User: What is the target, and where does the binder sit?

Expert: It is methylated-DNA--[protein]-cysteine S-methyltransferase, a DNA repair enzyme from unclassified Candidatus Omnitrophota. The binder, a nanobody, covers a largely hydrophobic patch of loops and helices. Structures and binding effects here are computed, not measured, and may be mistaken.

User: Here is the target: MSWQRGFTLTLKKREVKKLIKDLSPFEQKVLLKVMEIPLGETRSYKWVANAIGKPGNIRQVARALSKNPYPLIIPCHRVIRSDGNPGGYILGEEAKRFLLDLEKRVKSVIIGECNKRRKNARRIRKENSGTGGKI

And the starting nanobody: QVQLVESGGGLVQAGGSLRLSCVVSGSYDDLNIVGWYRQAPGKQRELVAAIFEDDLTNYVDSVKGRFTISKDNAKKTVYLQMNSLKPEDTADYFCNLGDLLPGYSAVWGQGTQVTVSS

Modelled complex:
């Protein structure tokens, strides 16, 4: 894909705004902010509350995420507790763990493909880098 | 380009059954994450059931035990078997491939109408 990640996200957020237009303004802010969390990464509920300018509203953030009408499009599963516990999910904890594990696998493949291209382009075998052939 | 065609809706009496089909065509790798959604008149569209890569299935509470999602990768088709239908299940039903993984876009078809009369 020739587009930058930010451009694709902007288009996706525009479409999602149409899908969630009947939710409360607070719910819309939460869901749109969560879309900014990259695949294979997680953020805390506290992070989301802070990022939308509502640091005291952690419980309300959790409630908004539990009402996500499009959990296969808006990645609320990427929001977990600060202690690392996955927390709740609209499709249940098993589905949340599955999605988080799937995203780790996909991210690892993407990173691996990027590293192969770098090695091939350089035609360099480095023992001291520790990444070639050992990982 | 991915296209989705839902079918199998219709008018049914309460307690009856319908099987919805979602045929996926175009360029895509696998049926990794597929959801069925529904939208009743005047209401927000809501997820009803999801099936994941390892055939893990999940349902919202209101349809557990009555609805079954399944897939046939060879036919590029996802099914929603709906049993013990209630008037509250009346809605337009849509399938969607999700948009969590690279290479997919959230695309919606026209849906298929299910009407459950009492």

Numbering is sequential along each chain. For round one, does N58F+Y104F strengthen, weaken or preserve binding?

Expert: Strengthens it, by prediction. In CDR2, Asn58 met only target Leu91, whereas Phe58 also covers Glu94 and Ala95, plausibly burying more helix surface. CDR3's Phe104 just grazes target Lys12. Both substitutions enter the working design, their contributions unseparated.

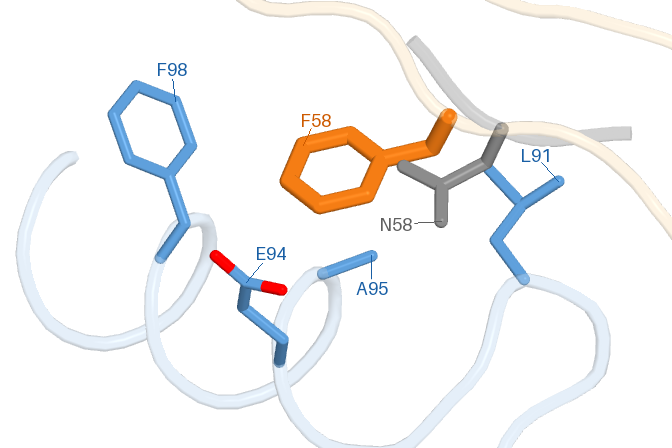
N58F, old side chain gray and new orange, with target Leu91, Glu94 and Ala95 in blue. Throughout, dashed lines are the polar contacts of just the one model drawn; the discussion ignores those that don't recur across predictions.

User: What does A50G+F104Y do to affinity?

Expert: Lowers predicted affinity sharply, leaving no reliable pose. CDR2 loses the Ala50 methyl beside target Leu72 and Leu91. The starting design accommodated Tyr104, so glycine is the likelier culprit.

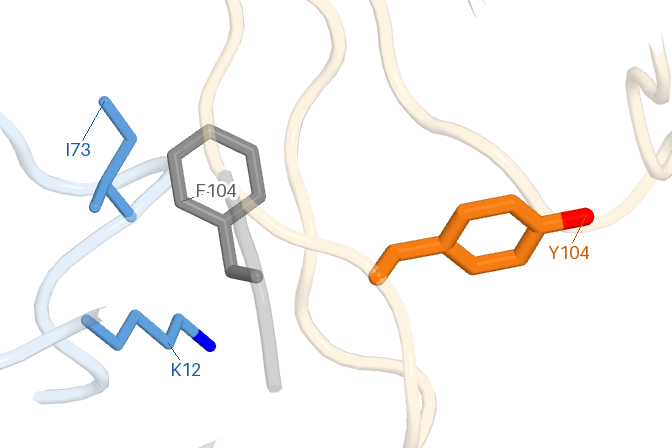
F104Y with target Lys12 and Ile73.

User: Up, down or flat: binding after A50K+S105T?

Expert: Far down, as modelled, with no convincing placement. CDR3's Ser105 had no steady contact, while Lys50 probably forces bulk and charge against the target's hydrophobic Leu72 and Leu91.

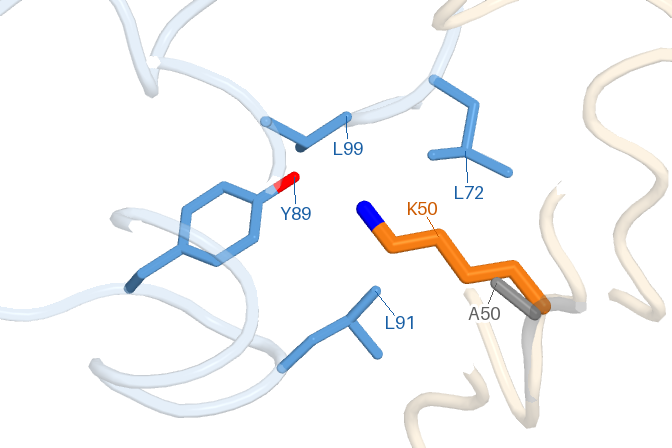
A50K overlaid on the earlier pose, with target Leu72 and Leu91.

User: Your best estimate for L97D+G103K?

Expert: Much weaker binding, by this estimate. Neither CDR3 position touched the target steadily, and the variant has no dependable pose, so contacts cannot explain it.

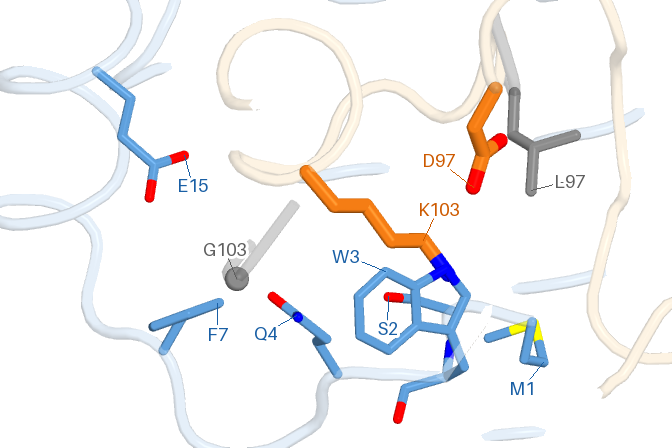
L97D+G103K overlaid on the earlier pose, with target Trp3, Phe7 and Glu15.

User: How does G35N+D99I affect affinity?

Expert: Predicted affinity falls steeply. Both positions only brushed the target before. Now CDR1's Asn35 presses on target Leu72, while CDR3's Ile99 bonds to that residue's backbone and meets target Pro75 and His77. But the binder shifts, losing framework Gln44's hydrogen bond to target Tyr70. Local gains may come at the expense of overall fit.

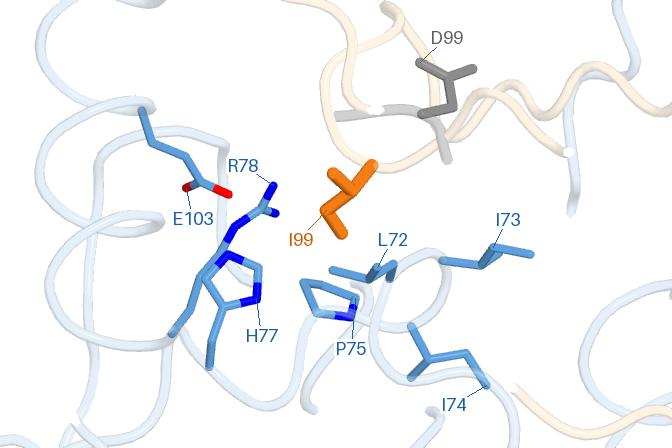
D99I with target Leu72, Pro75 and His77.

User: Up, down or flat after G98N+A106W?

Expert: Up, by prediction. In CDR3, Gly98 scarcely reached target Leu72, but Asn98 hydrogen-bonds to its backbone. Ala106 had no steady partner, whereas Trp106 lies against target Glu15, Val16 and Ile73. An amide suits exposed backbone and a broad ring can bury nonpolar surface, so either could help. Both join the working design.

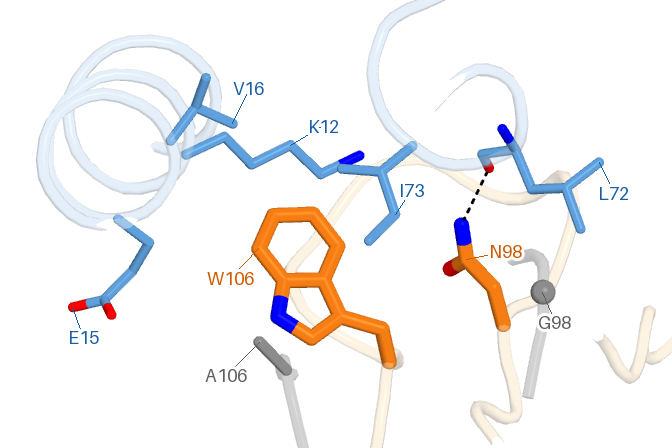
G98N+A106W, old binder overlaid on the new pose, with target Val16, Leu72 and Ile73.

User: What does L100R+P102F do to affinity?

Expert: Nothing meaningful; computed affinity holds steady. The pose shifts, and CDR3 position 100 trades packing on target Leu102 and Val106 for a hydrogen bond to Gln4's backbone. Binder Phe102 replaces a marginal proline contact with packing on target Leu72, His77 and Leu99. Gains may offset losses, and the working design stays.

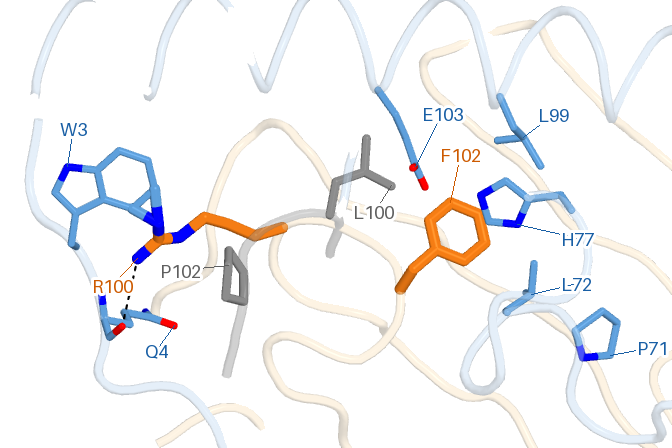
L100R+P102F, old binder overlaid on the new pose, with target Gln4, Leu72 and His77.

User: Would D29E+G35L strengthen, weaken or preserve binding?

Expert: Weaken it greatly, by this estimate. In CDR1, Glu29 gains only a glancing contact with target Arg5. Leu35 leans on target Leu72, but the pose moves and binder Leu47 and Ala50 lose that residue. Both larger replacements for Gly35 accompany a shift, suggesting little room there.

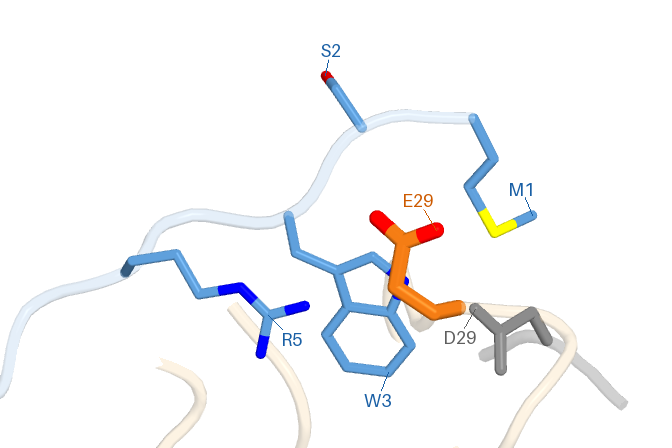
D29E, old binder overlaid on the new pose, with target Arg5.

User: Up, down or flat after N98Y+W106K?

Expert: Far down in the prediction, without a trustworthy pose. The amide that bonded to target Leu72 and the ring covering Val16 and Ile73 both disappear; either loss could matter.

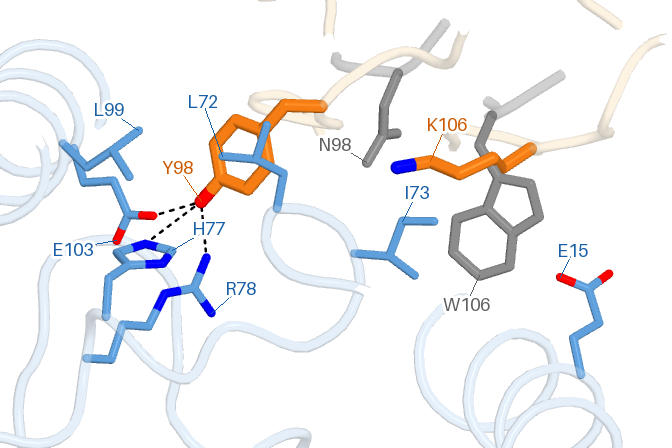
N98Y+W106K with target Glu15, Leu72 and Ile73.

User: Your estimate for F52T+W106S?

Expert: Much weaker predicted binding. CDR2's Phe52 rested on target Leu72, Phe98 and Leu99; threonine merely skims Phe98 and Leu102. Binder Ser106 hardly reaches target Ile73. Small polar groups probably leave both hydrophobic patches uncovered.

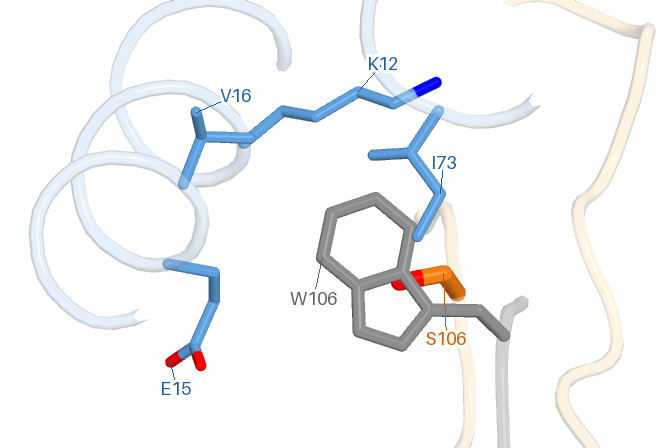
W106S with target Glu15, Val16 and Ile73.

User: What does S27K+N98H do to affinity?

Expert: Lowers it, as computed. CDR1 position 27 has no steady contact either way. His98 keeps the bond to target Leu72's backbone and adds packing on Leu72 and Ile73, so the contacts leave this decline unexplained.

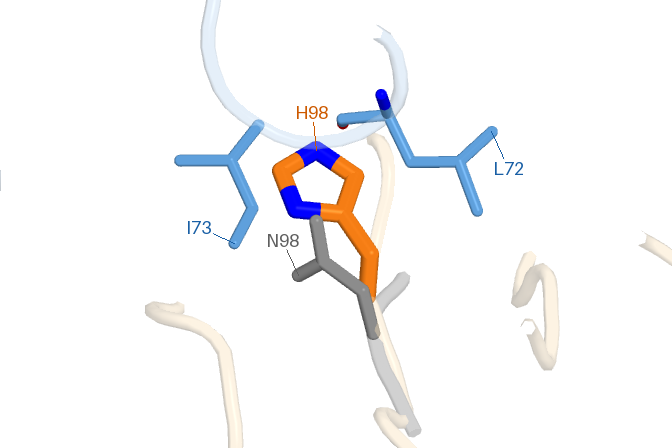
N98H with target Leu72 and Ile73.

User: Up, down or flat after N96F+F104L?

Expert: Steeply down, by prediction, with no credible pose. In the working design's CDR3, Asn96 grazes target Ile73, and Phe104 now rests on target Lys12 and Glu15. A ring at 96 might crowd the interface, while leucine at 104 might cover less.

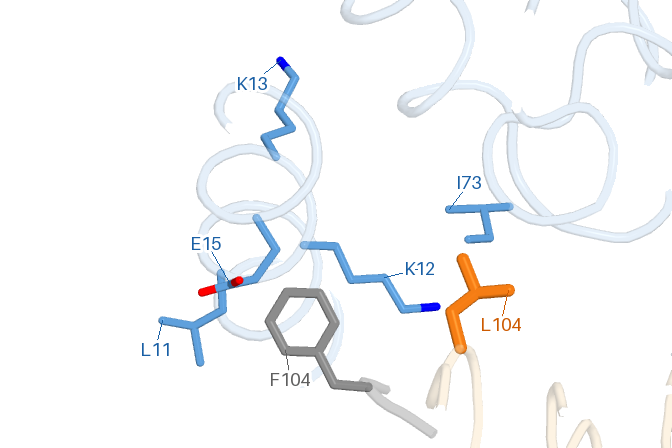
F104L overlaid on the earlier pose, with target Lys12 and Glu15.

User: Does D30N+F58L strengthen, weaken or preserve binding?

Expert: Weakens it, by this estimate. CDR1 position 30 remains without a steady partner. Leu58 keeps target Leu91 and Ala95 but misses Glu94 and Phe98, which Phe58 reaches in the working design. Binder Ile33, Ala50 and Phe52 also lose contacts, suggesting the ring supports neighboring packing.

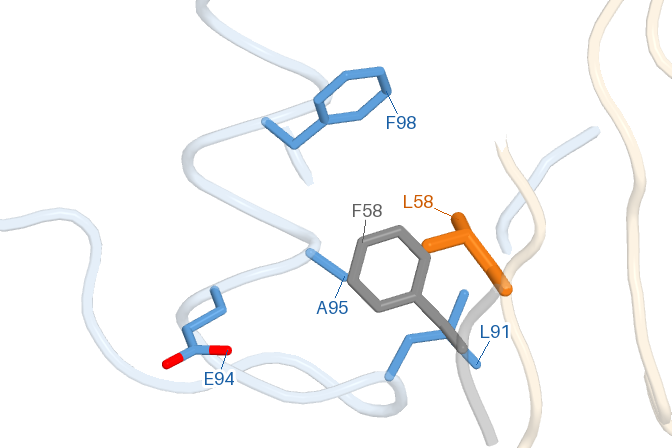
F58L with target Leu91, Glu94, Ala95 and Phe98.

User: What happens to affinity with F58W+L101F?

Expert: Modelled affinity drops. Trp58 retains only target Leu91, and framework Leu47 loses a backbone bond to target Pro69. CDR3 position 101, previously marginal, gains target Val106. Together with the previous round, this suggests phenylalanine fits position 58 better than something smaller or larger.

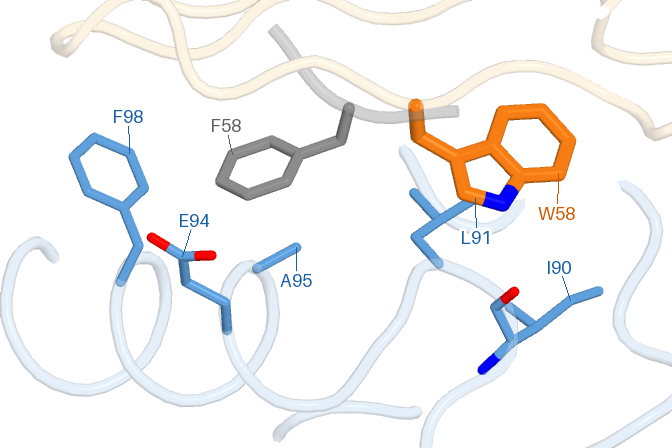
F58W with target Leu91, Glu94 and Phe98.

User: Up, down or flat after N96S+G103K?

Expert: Far down, as predicted. Ser96 loses the light touch on target Ile73, and Lys103 lacks the backbone bond that Gly103 now makes to target Lys12. The binder shifts, breaking framework hydrogen bonds to target Leu19, Pro69 and Tyr70. Both rounds containing Lys103 fare badly, though neither isolates it.

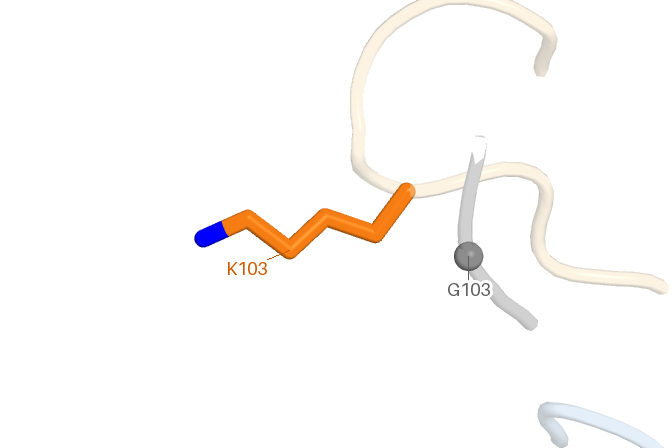
G103K, with the old binder overlaid on the new pose.

User: Your best estimate for L100I+G103P?

Expert: Stronger binding, by this estimate. Ile100 keeps target Leu102 but releases Val106. Pro103 gives up the bond to target Lys12, and Trp106 leaves target Glu15, while Phe104 gains target Leu39. Contacts alone hardly explain the gain; proline may stiffen CDR3 in a useful shape. Both substitutions are kept.

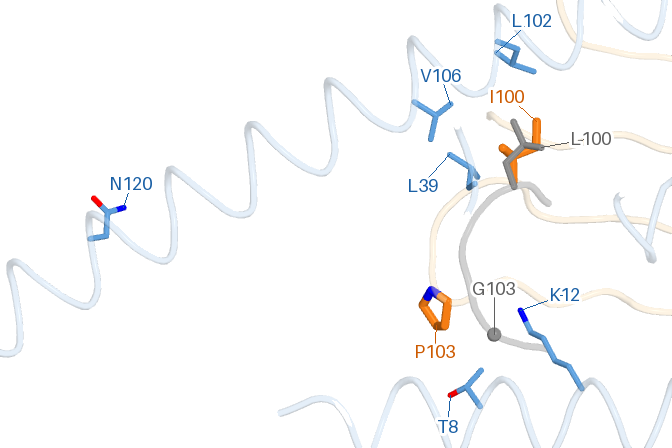
L100I+G103P with target Lys12, Leu39, Leu102 and Val106.

User: Which design is best overall?

Expert: The one carrying N58F+G98N+L100I+G103P+Y104F+A106W, predicted to bind far better than the start, with a confidently modelled interface.

Its sequence: QVQLVESGGGLVQAGGSLRLSCVVSGSYDDLNIVGWYRQAPGKQRELVAAIFEDDLTFYVDSVKGRFTISKDNAKKTVYLQMNSLKPEDTADYFCNLNDILPPFSWVWGQGTQVTVSS

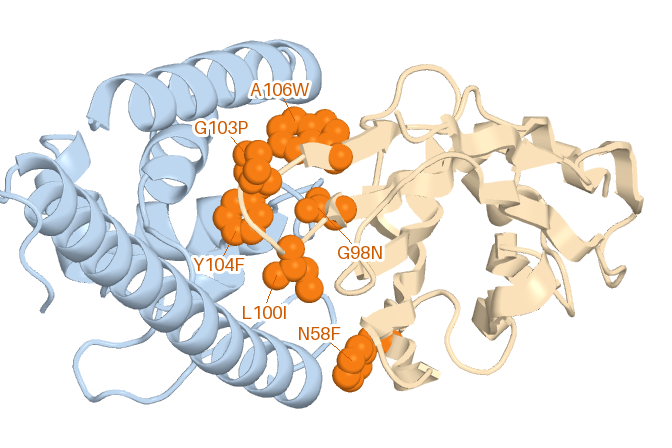
The final complex, target pale blue and binder pale orange, with changed side chains as orange spheres.

User: So what does this target want from a binder?

Expert: The predictions favor hydrophobic coverage with well-placed hydrogen bonds. Framework Tyr37, Gln44, Arg45 and Trp108 surround target Tyr70. Binder Ile33, Leu47 and Ala50 enclose target Leu72, whose backbone takes a bond from Asn98's compact amide.

On the helices, they favor aromatic rings: binder Phe52 against target Phe98 and Leu99, Phe58 across target Leu91, Glu94 and Ala95, and Trp106 bridging target Lys12 and Val16 to the loop's Ile73. CDR3 also does well with aliphatic Ile100, rigid Pro103 and aromatic Phe104.

Substitutions came in pairs, so individual preferences remain inferences. Still, the predictions argue against enlarging binder Gly35, replacing Ala50 with glycine or lysine, resizing Phe58, putting rings at 96 or 98 or lysine at 103, and making 52 or 106 polar. They also disfavor new contacts that unseat the framework.